# Redesigning a nanobody against an archaeal protein

The target is a pyridoxamine 5'-phosphate oxidase family protein from Archaea.

Target sequence: MDVQKIPAMERKEYDAFIANQYMSRIAFKGDYPYVAPFLYVFNGKFIYFLSTRYGKKVELVKSDPQVAVEIEDYSSDMSEYRFVTLQGCINEVDNASEKLEVRQMFIELIRKNNLSPNILAALGHSPQDPLESLLKEETSIVWKLVDVQEIVALKSS

Starting nanobody, numbered sequentially along the chain: QVQLQESGGGLVQAGGSLRLSCTYSGQLHAFDSVGWFRQAPGKERETVATISDTGRVKQYADAVKGRFTISRDNAKDTVYLEMNSLKPEDTAVYYCASGVRLRGRLIVENWGQGTQVTVSS

The two are predicted to dock like this:
Amino acid sequence: MDVQKIPAMERKEYDAFIANQYMSRIAFKGDYPYVAPFLYVFNGKFIYFLSTRYGKKVELVKSDPQVAVEIEDYSSDMSEYRFVTLQGCINEVDNASEKLEVRQMFIELIRKNNLSPNILAALGHSPQDPLESLLKEETSIVWKLVDVQEIVALKSS
Amino acid sequence: QVQLQESGGGLVQAGGSLRLSCTYSGQLHAFDSVGWFRQAPGKERETVATISDTGRVKQYADAVKGRFTISRDNAKDTVYLEMNSLKPEDTAVYYCASGVRLRGRLIVENWGQGTQVTVSS
Repeated sequence: MDVQKIPAMERKEYDAFIANQYMSRIAFKGDYPYVAPFLYVFNGKFIYFLSTRYGKKVELVKSDPQVAVEIEDYSSDMSEYRFVTLQGCINEVDNASEKLEVRQMFIELIRKNNLSPNILAALGHSPQDPLESLLKEETSIVWKLVDVQEIVALKSS
Repeated sequence: QVQLQESGGGLVQAGGSLRLSCTYSGQLHAFDSVGWFRQAPGKERETVATISDTGRVKQYADAVKGRFTISRDNAKDTVYLEMNSLKPEDTAVYYCASGVRLRGRLIVENWGQGTQVTVSS
């Protein structure tokens, strides 16, 4: 008896799915796997994150940039679901115009989705500051996912 | 849509060297890998080498390890295959291709037209 397989998303489907979500989870290599949530933006080419400048996740990326990124969405009764996992590497973005563009995308993401100022703390910024504080680099760094070597993209039938 | 154009094929003596170039137009992104494939007469098309978007991850077929080097220059939208110590059995049409790694397999989405490499004894 063959096990029934969950349907896969094709490239156009998972690209659209990634473009329409904003929450992810990143799994980092360590003595044990370490998993932390990350808000992200997707410009059609790269997935980008803002990280605080310090902490366990930053140390782990410096030791080994290989990560897994998971993105999911599902209805409350699980009748509809989409799951994507991508395996690749985290690079810190150094190009000034690229960093500015990404930080502007995070501002627009927060505005478009009416996200609470509380999300600013998760991005390494103060919830009391205006959204434009995301353009400042003192407390956060821009990461991007590169060298993707594996994608698993599944959906409800 | 990505379009791929190979160049650099030709006739070379055994032991010689060639460099193939693959220039692409359209937008590749972080999910894409680029690779070189070859097809000898009467044989199935086989993977020669692949390279990740930053160039840090490279894979080679056993038959070419140590002799061939894949590289890329993203400022020029070009992927290279440096072929050294060529043997008559390297004779084939060489294809550039792009695609994604989905569930452990490279799923080719775009093929170039191919360039002939002939290695004479």

All structures and binding effects here are computed predictions that would need confirming by experiment.

## Step 1: D32N

The binder's Asp32, in the CDR1 loop, forms a salt bridge with target Arg11. If we introduce D32N, should we expect improvement?

Result: Yes, better binding is expected, and this becomes the baseline for comparison. Asn32 only grazes Arg11, while binder Val57 gains contact with target Asp147. The salt bridge seems dispensable, perhaps because it does not repay the cost of stripping water from aspartate.

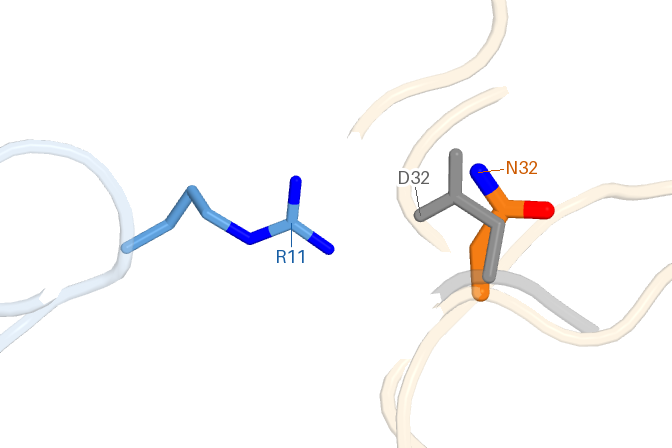
D32N beside target Arg11, with the old side chain gray, the new one orange and target residues blue. Only one of the repeated predictions is pictured each time, with dashes for its possible hydrogen bonds; the description keeps to bonds found in a majority of the models.

## Step 2: F31L

Phe31 in CDR1 nestles among target Ile18, Phe42, Ile47, Leu86, Val148 and Ile151. How does F31L look for binding?

Result: Very poor; predicted binding deteriorates sharply, so Phe31 stays. The variant cannot be placed reliably on the target. Leucine is hydrophobic too, but probably fills this pocket less fully.

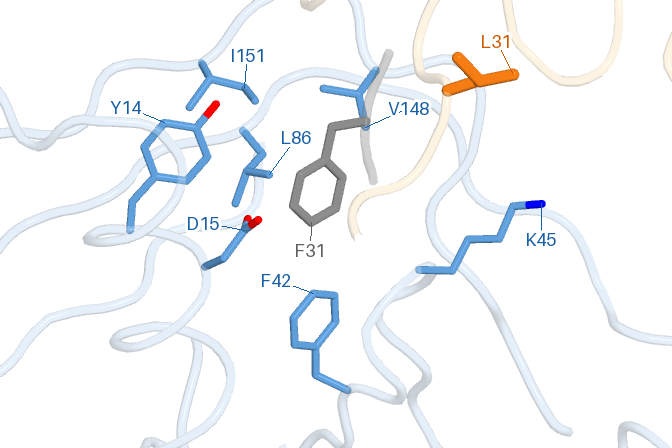
F31L overlaid on the baseline pose, with target residues including Phe42, Leu86, Val148 and Ile151.

## Step 3: F31Y

Tyrosine adds a hydroxyl to the binder ring occupying that same pocket. What does F31Y do to binding strength?

Result: Predicted strength decreases, and the baseline stands. Tyr31 still meets target Leu86, Val148 and Ile151, but trades Ile18, Phe42 and Ile47 for Arg11 and Tyr14. The pocket seems to prefer a ring without a polar tip.

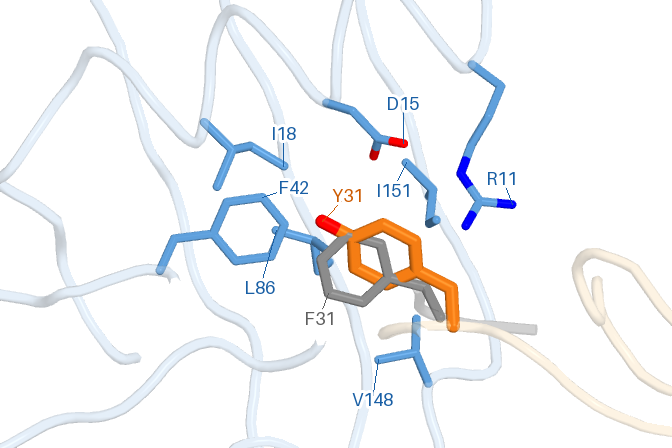
F31Y among target residues including Arg11, Ile18, Phe42 and Leu86.

## Step 4: D53M

Asp53 in CDR2 hydrogen-bonds to the backbone of target Asp147, despite their neighboring negative charges. Should we expect D53M to improve the binder?

Result: No, expect a steep decline, so Asp53 stays. No trustworthy complex emerges. Methionine removes the charge repulsion, but probably sacrifices a more valuable hydrogen bond.

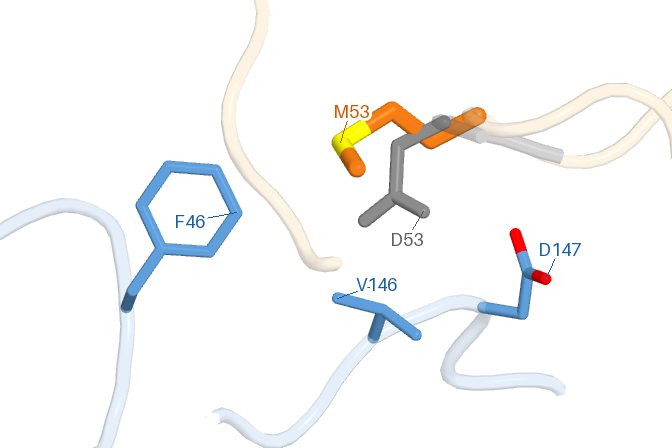
D53M with target Phe46, Val146 and Asp147.

## Step 5: G55E

Gly55 in CDR2 makes only glancing contact with target Asp147. How does G55E look?

Result: Promising: predicted binding improves, and Glu55 joins the baseline. It hardly touches the target itself, but binder Asn32 gains a hydrogen bond to target Arg11, and the binder's Asp53 backbone gains one to Asp147. Binder Arg101 shifts from target Gln149 to Glu150, while binder Val57 leaves Asp147. The benefit may come indirectly, through how the loop settles.

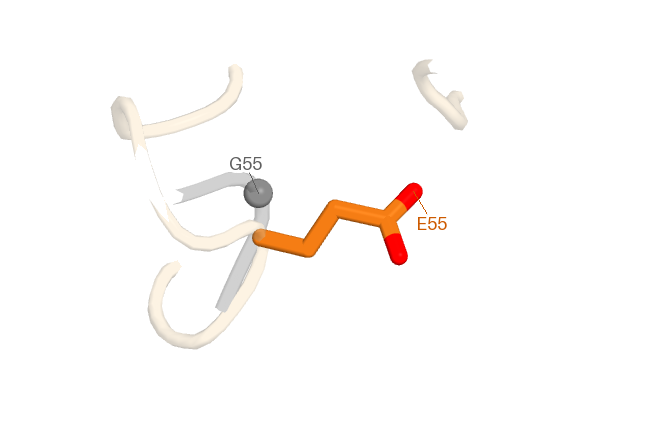
G55E, with no target residue near enough to draw.

## Step 6: S33N

Ser33 in CDR1 lightly brushes target Val148 and Gln149. What is the impact of S33N?

Result: Computed binding strength decreases, so Ser33 remains. Asn33 hydrogen-bonds to Gln149 and the Val148 backbone, contacts that do not explain the decline.

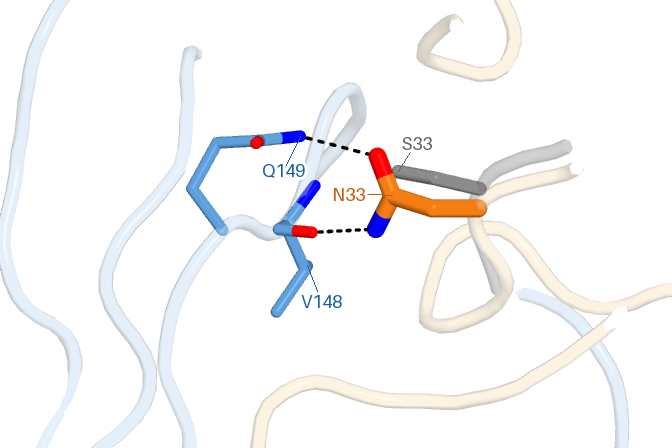
S33N with target Val148 and Gln149.

## Step 7: H29N

His29 in CDR1 rests against target Arg11. If we introduce H29N, should the binder improve?

Result: No, expect a large decline, and the baseline holds. Asn29 hydrogen-bonds to Arg11 and the target's Gly44 backbone, and touches target Lys45. Binder Ala30 changes partners, losing its hold on target Arg11 and Phe42. The new polar contacts may pull CDR1 into a less favorable position.

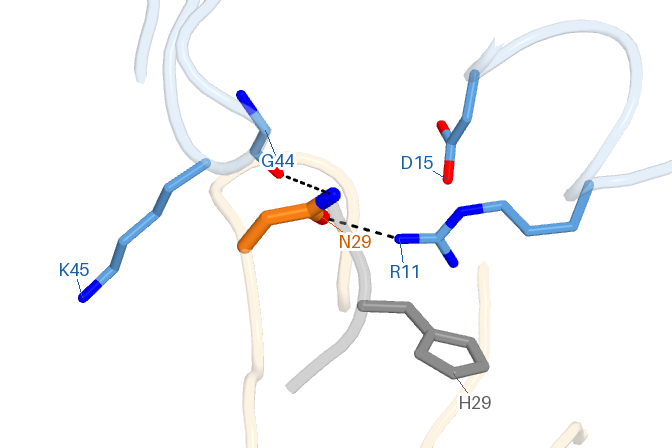
H29N with target Arg11, Asp15, Gly44 and Lys45, the old binder overlaid on the new pose.

## Step 8: L102W

Leu102 in CDR3 lies against target Tyr14 and Ile151. How does L102W look for binding?

Result: Poor; modelled binding is far worse, so Leu102 stays. Trp102 keeps Ile151 but loses Tyr14. Binder Val100 also leaves Ile151, and binder Asn32 loses its bond to target Arg11. Tryptophan is probably too bulky for this patch.

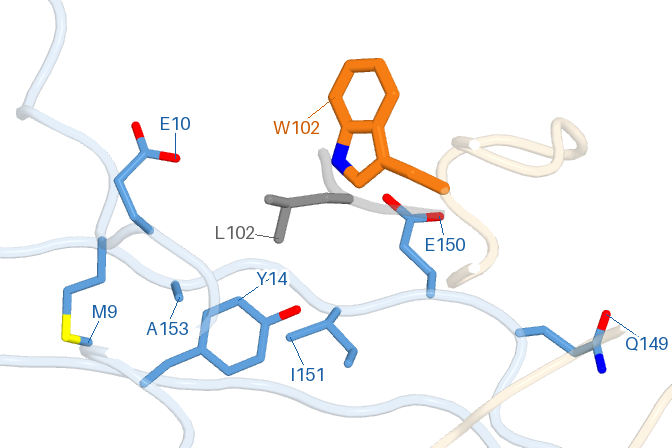
L102W with target residues including Tyr14, Glu150 and Ile151.

## Step 9: R101S

Arg101 in CDR3 leans on target Glu150 and pairs backbone to backbone with target Ile151. How does R101S affect binding strength?

Result: Predicted strength falls greatly, and Arg101 is retained. Ser101 hydrogen-bonds to target Gln149 instead, and the losses elsewhere include binder Arg103's backbone bond to Ile151. A long, positive side chain beside Glu150 may keep CDR3 aligned with the target's strand.

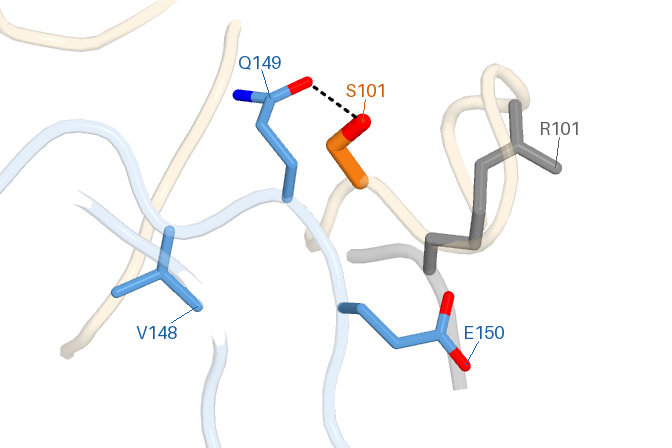
R101S with target Val148, Gln149 and Glu150.

## Step 10: E55W

The binder's Glu55 only skims target Asp147. Should we expect an improvement from E55W?

Result: No, expect a severe decline, so Glu55 stays. There is no dependable structure to explain it. Since glutamate also beats glycine, this peripheral position may favor a water-friendly side chain that supports the loop's shape.

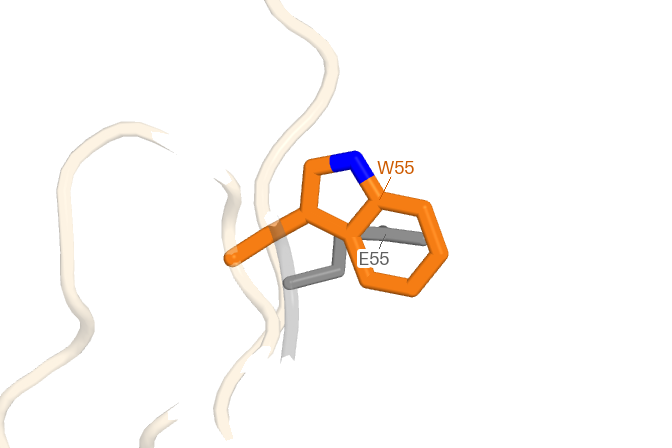
E55W, with no target residue close enough to show.

## Step 11: A30Q

Ala30 in CDR1 tucks against target Phe42 and Lys45, its backbone hydrogen-bonded to target Arg11. How does A30Q look?

Result: Very poor; predicted binding deteriorates badly, and Ala30 is kept. The variant's placement is uncertain, but glutamine is plausibly too long and polar for a space that suits a methyl group.

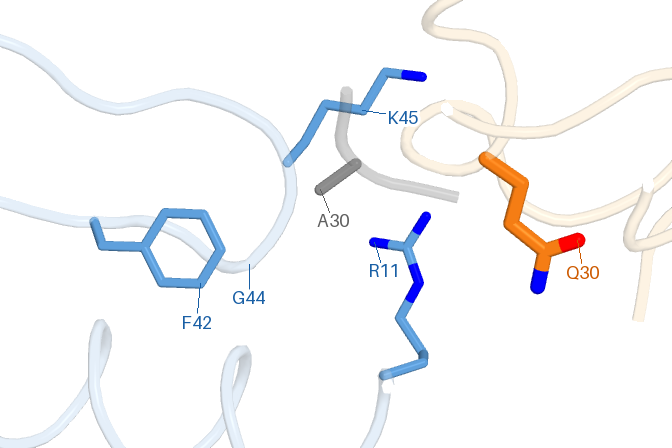
A30Q overlaid on the baseline pose, with target Arg11, Phe42, Gly44 and Lys45.

## Step 12: G104H

Gly104 in CDR3 hydrogen-bonds through its backbone to target Glu150. What does G104H do to binding strength?

Result: Computed strength drops sharply, leaving the baseline unchanged. His104 keeps that bond, but binder Arg101 no longer rests on Glu150, and binder Asn32 and Asp53 lose hydrogen bonds to the target. A side chain here may distort the loop and shift the binder.

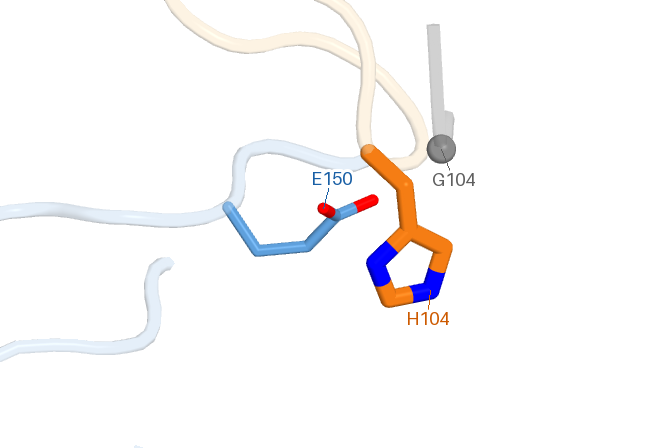
G104H beside target Glu150.

## Step 13: G104T

Threonine puts a branched side chain on binder Gly104, the backbone partner of target Glu150. Should we expect G104T to help?

Result: No, expect another large decline, so Gly104 remains. No reliable binding arrangement is found. Together with histidine, this suggests that the loop needs glycine's small size or backbone freedom.

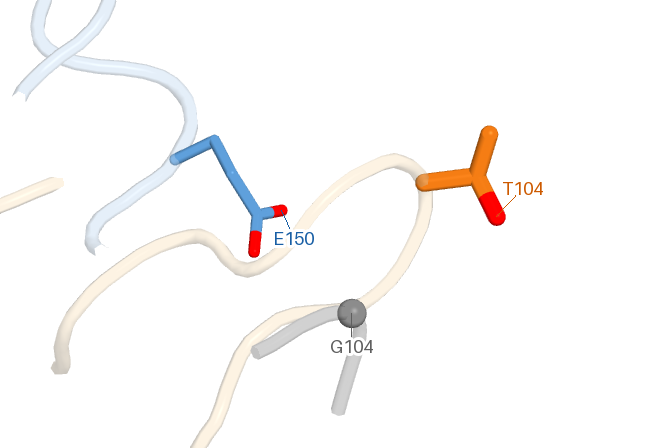
G104T overlaid on the baseline pose, beside target Glu150.

## Step 14: D53N

Binder Asp53 now uses both side chain and backbone to hydrogen-bond with target Asp147. How does the similarly shaped, neutral replacement D53N look?

Result: Poor; predicted binding is far weaker, and Asp53 stays. As with methionine, the complex cannot be modelled with confidence. The carboxylate itself seems to matter, perhaps as a hydrogen-bond acceptor that also organizes CDR2.

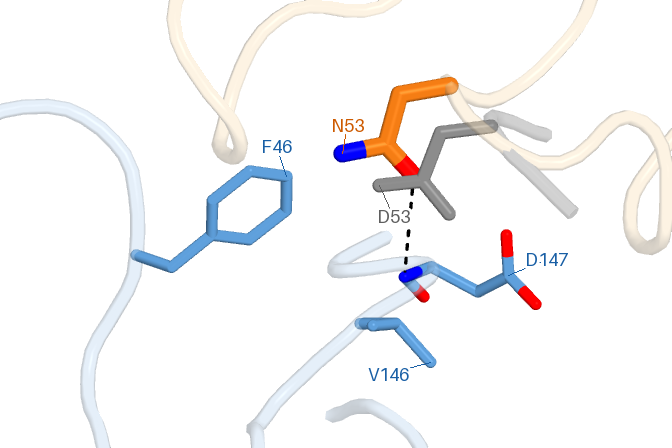
D53N with target Phe46, Val146 and Asp147.

## Step 15: R103N

Arg103 in CDR3 touches target Ala8, Val152 and Leu154, while its backbone bonds to target Glu150 and Ile151. What is the impact of R103N?

Result: Predicted binding strength increases, and Asn103 enters the baseline. It gives up the packing and the Glu150 bond, keeps the Ile151 pairing and adds a hydrogen bond to the backbone of target Ala153. A short polar side chain may fit along this strand with less loss of freedom than a flexible arginine.

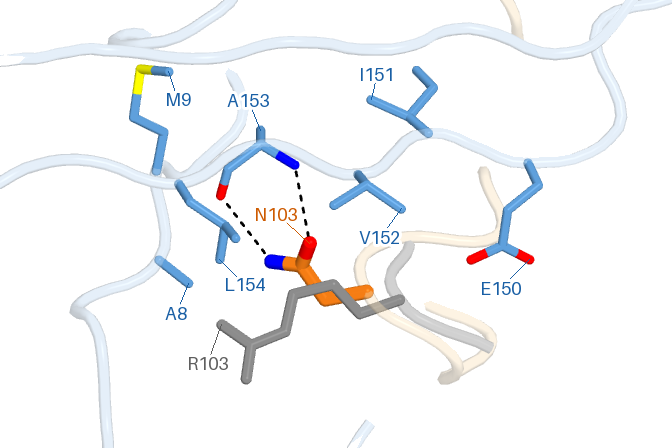
R103N with target Ala8, Met9 and Glu150 through Leu154.

## Step 16: S52T

Ser52 in CDR2 sits against target Asp147 and hydrogen-bonds to it. If we introduce S52T, should we expect improvement?

Result: No, expect a decline, so Ser52 stays. Thr52 makes the same contacts, leaving the cause unclear, though its extra methyl group might crowd the loop.

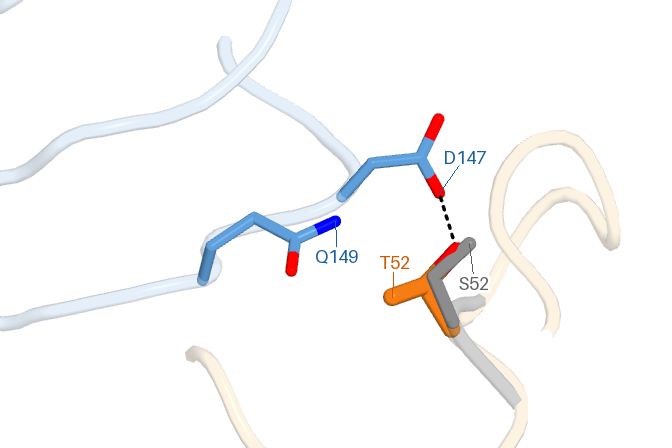
S52T with target Asp147 and Gln149.

## Step 17: N32L

In the current baseline, binder Asn32 hydrogen-bonds to target Arg11. How does N32L look for binding?

Result: Very poor; predicted binding falls steeply, and Asn32 is kept. Leu32 scarcely reaches Arg11, binder Leu28 loses its backbone bond to target Lys45, and binder Arg56 leaves target Cys89. With asparagine ahead of both aspartate and leucine, the position seems to prefer a neutral polar group.

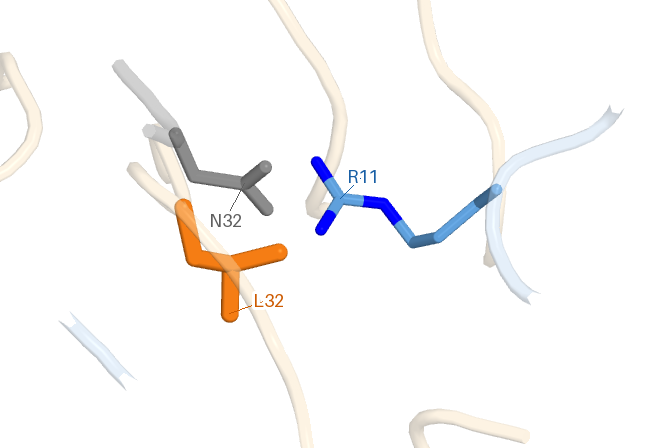
N32L beside target Arg11.

## Step 18: H29L

The binder's His29 still lies against target Arg11. How does H29L affect binding strength?

Result: Predicted strength increases, and Leu29 joins the baseline. It keeps the contact with Arg11, although binder Asn32 loses its hydrogen bond there. Leucine may suit the nonpolar stretch of arginine's side chain without inviting the competing polar contacts seen with Asn29.

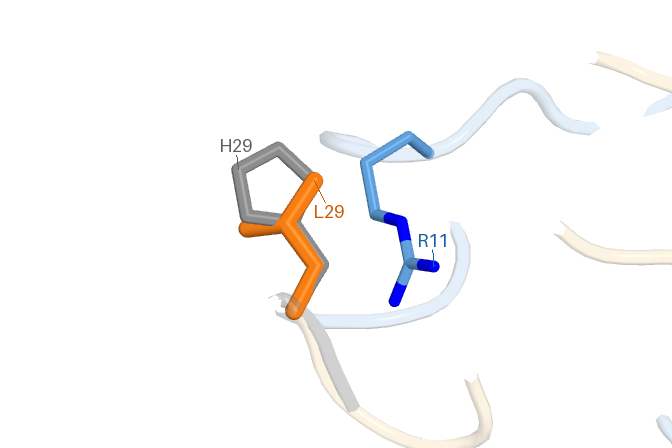
H29L beside target Arg11.

## The resulting design

The best design carries H29L+D32N+G55E+R103N. It is predicted to bind far better than the starting nanobody, with a confidently modelled interface.

Final sequence: QVQLQESGGGLVQAGGSLRLSCTYSGQLLAFNSVGWFRQAPGKERETVATISDTERVKQYADAVKGRFTISRDNAKDTVYLEMNSLKPEDTAVYYCASGVRLNGRLIVENWGQGTQVTVSS

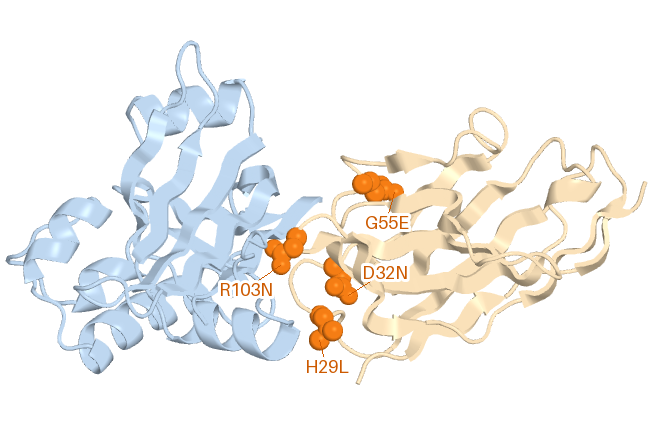
The final complex, with the target pale blue, the binder pale orange and the side chains that differ from the start as orange spheres.

## What this target wants from a binder

In CDR1, the predictions favor Phe31 filling the hydrophobic pocket around target Ile18, Phe42, Ile47, Leu86, Val148 and Ile151. Beside it, they favor a small Ala30 and Ser33, a neutral polar Asn32, and a nonpolar Leu29 against target Arg11.

In CDR2, they favor a polar network around target Asp147, built from binder Ser52, Asp53, Thr54 and Arg56, although the last two are never varied here. Glutamate is the preferred residue of those tried at binder position 55, despite almost no direct contact.

In CDR3, they favor backbone hydrogen bonds along the target strand from Glu150 to Ala153. The binder supports these with a positive Arg101, which forms a salt bridge with Glu150 in the final model, a medium-sized hydrophobic Leu102, a short polar Asn103 and Gly104.

The predictions argue against extra bulk at binder positions 30, 33, 52, 102 and 104, tryptophan at 55, asparagine at 29, leucine at 32 and serine at 101. They also disfavor shrinking Phe31, giving it a hydroxyl, or neutralizing Asp53. A new hydrogen bond alone is a poor guide: several replacements gain one and are still predicted to bind worse.